# Mutating a minibinder against acyl carrier protein

The target is acyl carrier protein from Thermotogales.

Target sequence: MERAELFRQVSKILAEKLNIPIEDIDESSNIIDDLGADSLDVVDLVMILEDEYGIRIEDDELENISTVEDVINIIESKLKVQGD

Starting binder sequence: SPELEAVERAYSDLLPAYARLQREMRAILRNNPELSEEERAEIRRNKQRARADFKRGVDALTAIREALQ

Computed backbone of the complex, before any changes:
């Protein structure tokens, strides 16, 4: 799956969950500080993504999520390991 | 300070606990196809209630942390 497609899908989920315009979301956006999420929203996002991609995001990976880029990097990493 | 460290530890414990609970309730919905629609709806309501309770905990810890600064 291409990174640009991952970004679009993650951005759509964030925009819907946080009720913000999708055009306000960049890879560099801090999910809490820039987009107005709380820490539970990050967990909720992670669980949605686990369902969408059939992956498991571990607690230590979850604790390290700050930006949209962090989320995309984790998904890409998990999908590559599945192919191995 | 010991008080601030206790608040930070409570934060670091709270999120994994929330994630584990939400994942367990999700697994019940997935692994038990014989549940009635009413039972499924009750579990979904409990997931929402648990989120609200954890939100109050997060907000309380945030307020205590700010008071200690």
């Amino acid at each position: 799956m291409e990174r640009a497609e991952l970004f679009r899908q993650v951005s759509k989920i964030l925009a819907e969950k946080l009720n913000i315009p999708i055009e306000d979301i960049d890879e560099s956006s801090n999910i809490i500080d820039d987009l107005g999420a709380d820490s539970l929203d990050v967990v909720d996002l992670v669980m949605i993504l686990e369902d969408e991609y059939g992956i498991r995001i571990e607690d230590d990976e979850l604790e390290n999520i700050s930006t949209v880029e962090d989320v995309i990097n984790i998904i890409e990493s998990k999908l590559k390991v599945q192919g191995d | 300070s010991p008080e601030l460290e206790a608040v930070e530890r409570a934060y670091s414990d709270l999120l994994p606990a929330y994630a584990r609970l939400q994942r367990e309730m999700r697994a019940i919905l997935r692994n038990n196809p014989e549940l009635s629609e009413e039972e499924r709806a009750e579990i979904r309501r409990n997931k929402q209630r648990a989120r609200a309770d954890f939100k109050r905990g997060v907000d309380a810890l945030t307020a205590i942390r700010e008071a200690l600064q």

All structures and binding outcomes here are computed predictions, with no experimental measurements behind them.

## 1. R26N

Binder Arg26, on helix 1, forms salt bridges with target Glu50 and Asp51 and hydrogen-bonds to the backbone of target Met47. With R26N, the binder may well bind the target much as before.

Asn26 makes no stable contact. Binder Arg23 loses its salt bridge to target Asp59, which binder Pro16 now touches. Arg26 appears dispensable despite its contacts, and the starting design remains the reference.

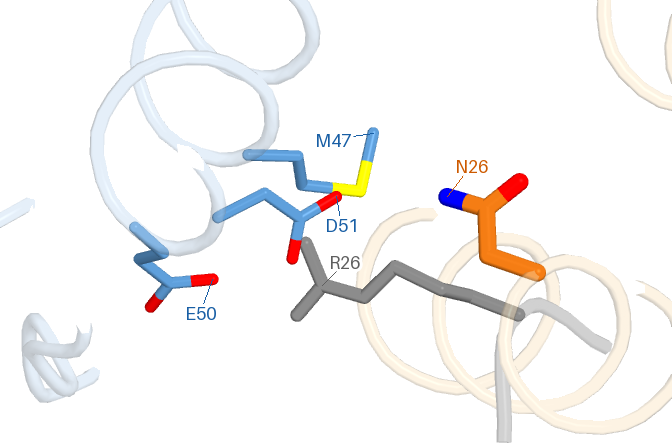
R26N, with the old side chain in gray, the new one in orange, and target Met47, Glu50 and Asp51 in blue. Only one of the repeated predictions is pictured each time, with dashes for its possible hydrogen bonds; the text goes by what most predictions agree on, which may be fewer bonds.

## 2. R30K

Binder Arg30, a turn further along helix 1, forms a salt bridge with target Asp51. R30K makes for an essentially unchanged binder in the prediction.

Lys30 keeps the bridge, as expected of another long, positively charged side chain. The mutation is not carried forward.

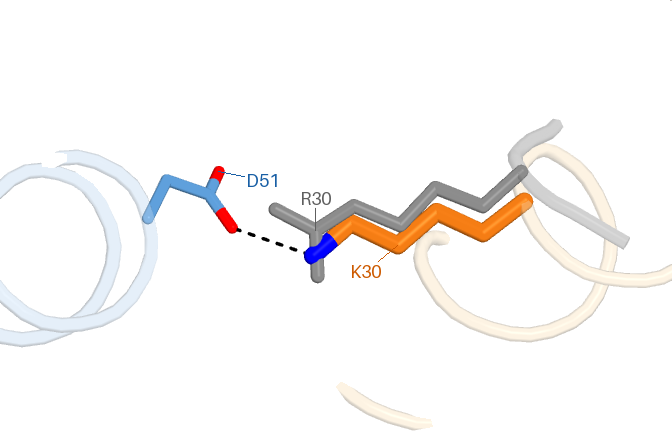
R30K beside target Asp51.

## 3. R23F

Binder Arg23, on helix 1, pairs with target Glu50 and Asp59 and hydrogen-bonds to the backbone of target Ile57. It also lies against the target's Met47 and like-charged Arg56. The predicted effect of R23F on affinity is detrimental.

Phe23 only grazes Met47 and Arg56. Losing the polar network probably costs more than relieving the charge repulsion gains, and Arg23 stays.

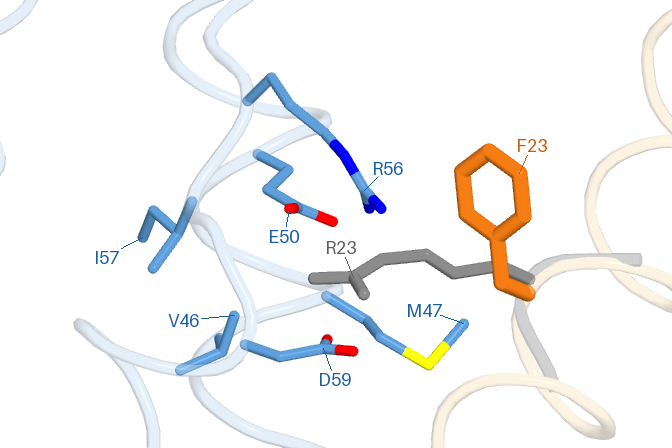
R23F among target Met47, Glu50, Arg56, Ile57 and Asp59.

## 4. V58L

Binder Val58, on helix 2, rests against target Leu40. The V58L variant's predicted affinity for the target increases.

Leu58 reaches target Asp38. Leucine is longer than valine and generally better suited to a helix, and either property could contribute. This variant becomes the reference.

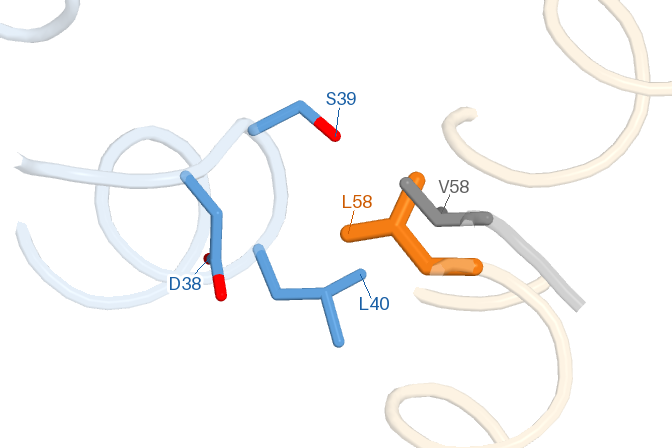
V58L near target Asp38, Ser39 and Leu40.

## 5. L58F

In the reference, binder Leu58 touches target Asp38. With L58F, the binder is predicted to bind the target less avidly.

Phe58 lies against target Ser39 and Leu40 instead, and binder Lys55 also meets Leu40. The added contacts do not help, perhaps because the rigid ring fits less comfortably than leucine. Leu58 stays.

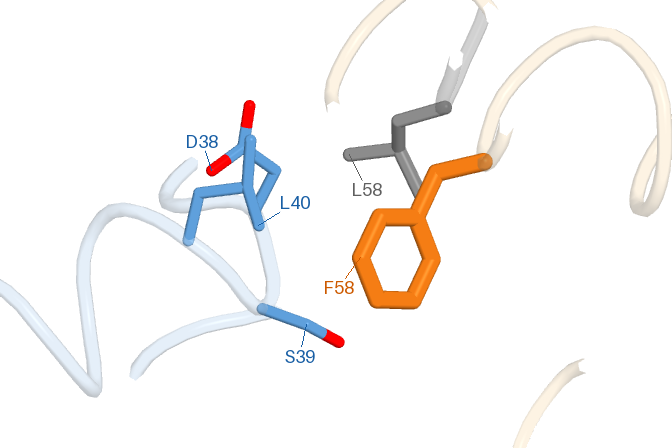
L58F near target Asp38, Ser39 and Leu40.

## 6. F54I

Binder Phe54, on helix 2, makes a hydrophobic contact with target Leu40. F54I makes for a worse binder in the prediction.

Ile54 still touches Leu40, but binder Leu58 loses its contact with target Asp38. The smaller, beta-branched side chain may fill this space less well than the ring. The reference keeps Phe54.

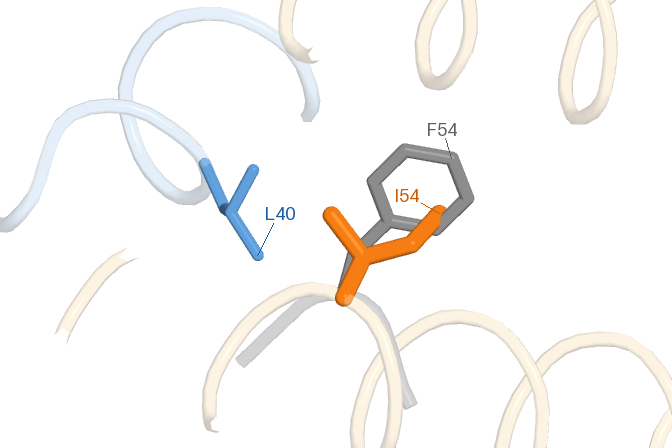
F54I beside target Leu40.

## 7. P16L

Binder Pro16, within helix 1, only brushes target Asp59. The computed effect of P16L on affinity is beneficial.

Leu16 lies against target Asp59 and Glu63. New hydrogen bonds join binder Tyr11 to target Ser39 and binder Ser12 to target Glu63. Binder Lys55 gains contact with target Leu40, while binder Leu58 leaves target Asp38. Proline disrupts helical hydrogen bonding, so replacing it plausibly lets this stretch settle against the target. This variant, carrying V58L and P16L, becomes the reference.

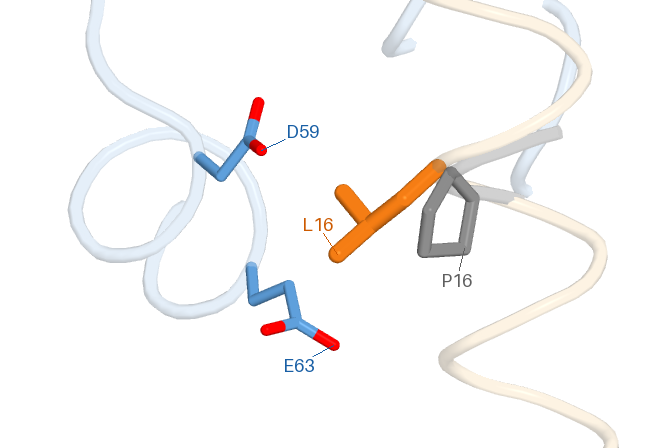
P16L beside target Asp59 and Glu63.

## 8. R30Y

Binder Arg30 still pairs with target Asp51. The R30Y variant's modelled affinity is roughly maintained.

Tyr30 has no lasting contact with the target. Since both keeping the charge with lysine and removing it with tyrosine are neutral, this salt bridge probably contributes little. The reference is unchanged.

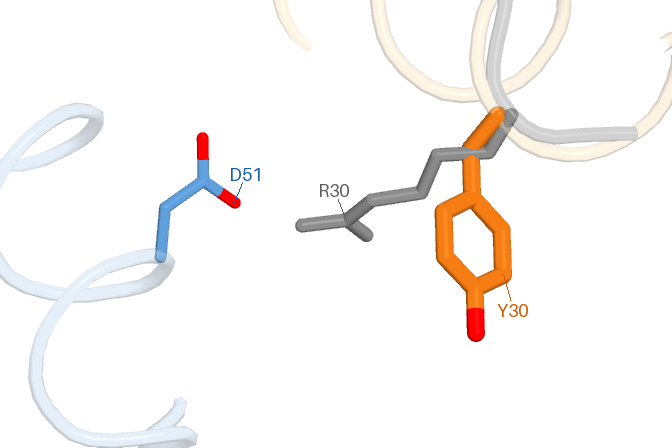
R30Y beside target Asp51.

## 9. R51N

Binder Arg51, on helix 2, forms salt bridges with target Asp38, Asp41 and Asp44, touches target Leu40 and sits near the target's positive Lys17. With R51N, the binder is expected to bind less avidly.

Asn51 scarcely reaches Leu40. Binder Tyr18 gains packing against Asp44, but binder Arg26 loses its bonds to target Glu50 and the Met47 backbone. A short, neutral amide likely cannot replace a long cation at this acidic cluster. Arg51 stays.

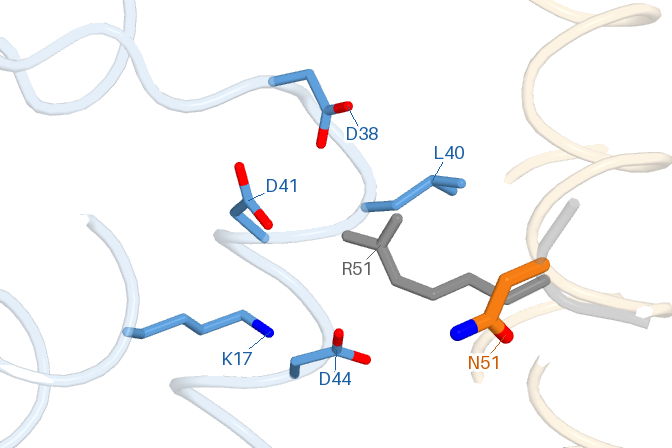
R51N among target Lys17, Asp38, Leu40, Asp41 and Asp44.

## 10. Q22Y

Binder Gln22, on helix 1, rests on target Met47. Q22Y makes for a better binder in the prediction.

Tyr22 covers target Asp44 as well as Met47. Binder Leu15 gains contact with target Leu40, while binder Arg26 stops packing against Met47. The ring probably offers a broader surface to the target, and methionine often pairs well with aromatics. Q22Y joins V58L and P16L in the reference.

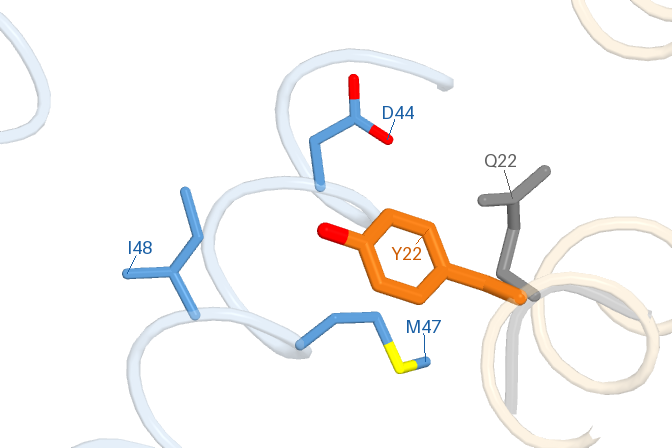
Q22Y near target Asp44, Met47 and Ile48.

## 11. F54Y

Binder Phe54 sits against target Leu40, and F54Y adds a hydroxyl to its ring. The predicted effect on affinity is strongly detrimental.

The variant has no reliably modelled binding position, so its contacts cannot explain the result. One possibility is that the hydroxyl lands in a tight, nonpolar space without a hydrogen-bond partner. Phe54 stays.

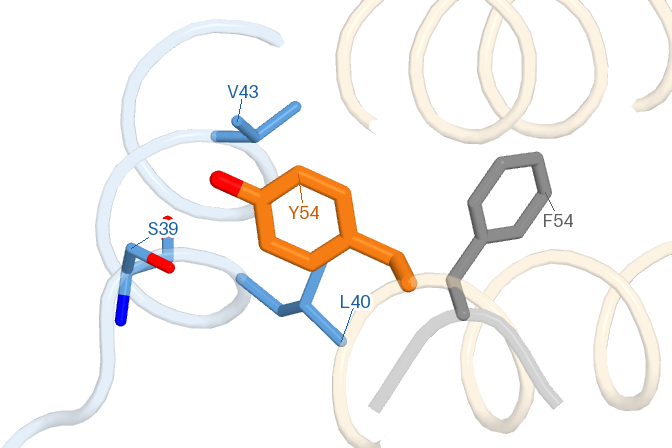
F54Y, with the variant overlaid on the reference's pose, near target Ser39, Leu40 and Val43.

## 12. R51E

R51E reverses the charge of binder Arg51, which bridges target Asp38, Asp41 and Asp44 close to target Lys17. The variant's predicted affinity decreases.

Glu51 forms no salt bridges and puts negative charge near Asp44, and binder Leu15 loses target Leu40. The aspartates appear to outweigh Lys17 in setting the preferred charge. The reference keeps Arg51.

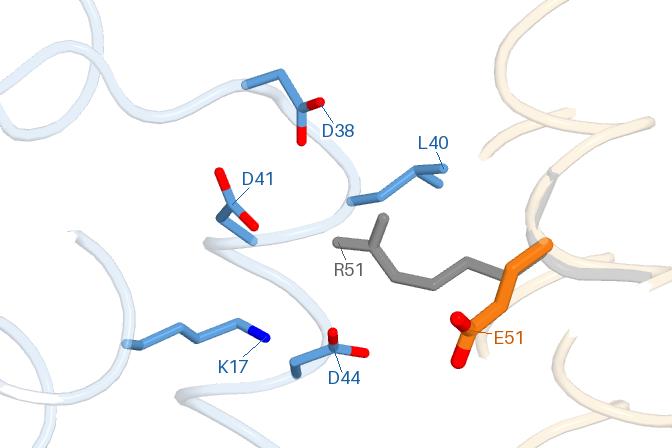
R51E among target Lys17, Asp38, Leu40, Asp41 and Asp44.

## 13. L58F

With Leu16 and Tyr22 in the binder, its Leu58 now rests on target Leu40. With L58F in this background, the binder is predicted to bind less avidly.

Phe58 again meets target Ser39 and Leu40. Binder Tyr11 loses its hydrogen bond to Ser39, and binder Leu15 trades target Leu40 for Glu63. The ring may crowd its neighbors, consistent with variant 5. Leu58 stays.

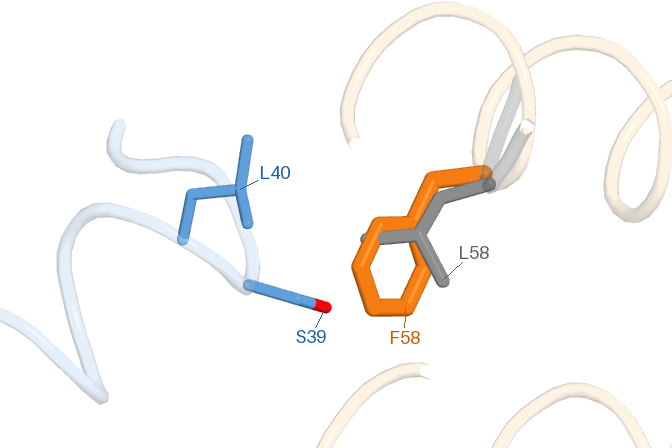
L58F beside target Ser39 and Leu40.

## 14. L15G

Binder Leu15, on helix 1, nestles against target Ser39, Leu40 and Val43. L15G makes for a worse binder in the model.

Gly15 makes only glancing contact with Val43, and binder Tyr11 loses its hydrogen bond to Ser39. Binder Ala19 and Leu58 pick up target Val43 and Asp38, respectively, apparently without compensating. Glycine removes hydrophobic surface and may also loosen the helix. Leu15 stays.

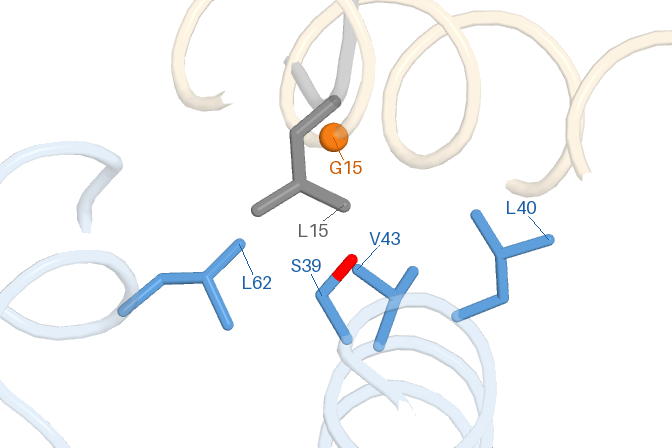
L15G near target Ser39, Leu40, Val43 and Leu62.

## 15. R51V

Besides pairing with the target's aspartate cluster, binder Arg51 lies along target Leu40. The computed effect of R51V on affinity is detrimental.

Val51 hardly reaches Leu40, and binder Leu15 loses contact with that residue. As with asparagine and glutamate, the likely cost is the missing positive charge on a long side chain. The reference is unchanged.

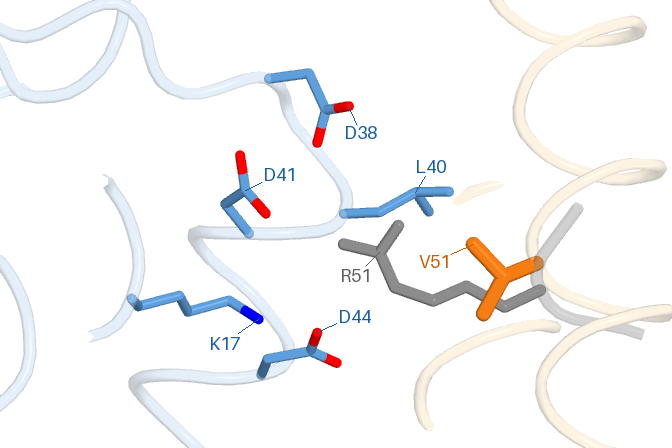
R51V among target Lys17, Asp38, Leu40, Asp41 and Asp44.

## 16. L15F

Binder Leu15 contacts target Ser39, Leu40 and Val43 in the reference. The L15F variant's predicted affinity is about the same.

Phe15 keeps Ser39 and Val43 and reaches target Leu62 and Glu63, but both it and binder Phe54 lose Leu40. The gains and losses plausibly cancel, and the mutation is not carried forward.

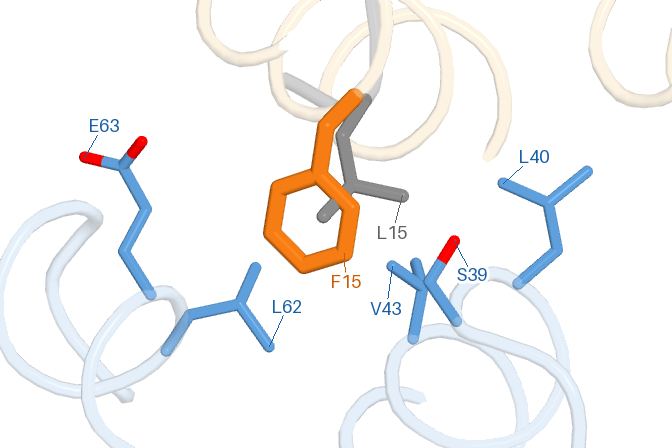
L15F among target Ser39, Leu40, Val43, Leu62 and Glu63.

## Final design

The best design is variant 10, carrying P16L, Q22Y and V58L. It is predicted to bind far better than the starting design, and its interface is modelled with confidence.

Final sequence: SPELEAVERAYSDLLLAYARLYREMRAILRNNPELSEEERAEIRRNKQRARADFKRGLDALTAIREALQ

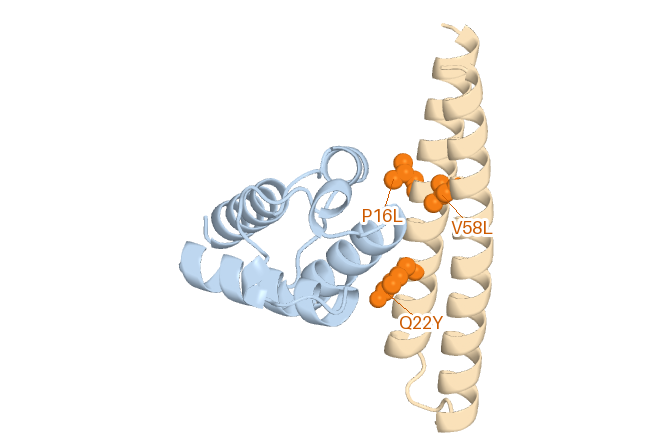
The final complex, with the target in pale blue, the binder in pale orange and the side chains that differ from the start as orange spheres.

## What this target wants from a binder

The predictions favor nonpolar cover over target Leu40, Val43 and Met47. On the binder, this means a large hydrophobic residue at 15 (leucine or phenylalanine), tyrosine at 22, phenylalanine at 54 and leucine at 58. Leucine is also favored over proline at 16, facing target Asp59 and Glu63. Binder Tyr18 sits on the hydrophobic patch and hydrogen-bonds to target Asp44, though no variant tests its importance.

Around that patch, the predictions favor long, positive side chains where the target's acidic residues cluster: binder Arg23 for target Glu50 and Asp59, and binder Arg51 for target Asp38, Asp41 and Asp44. Other salt bridges seem to matter less, since binder Arg26 and Arg30 can each be replaced singly with little predicted change.

The predictions disfavor removing the positive charge at binder position 23 or 51, glycine at 15 and phenylalanine at 58. Position 54 looks especially selective: isoleucine lowers predicted affinity, and tyrosine lowers it sharply.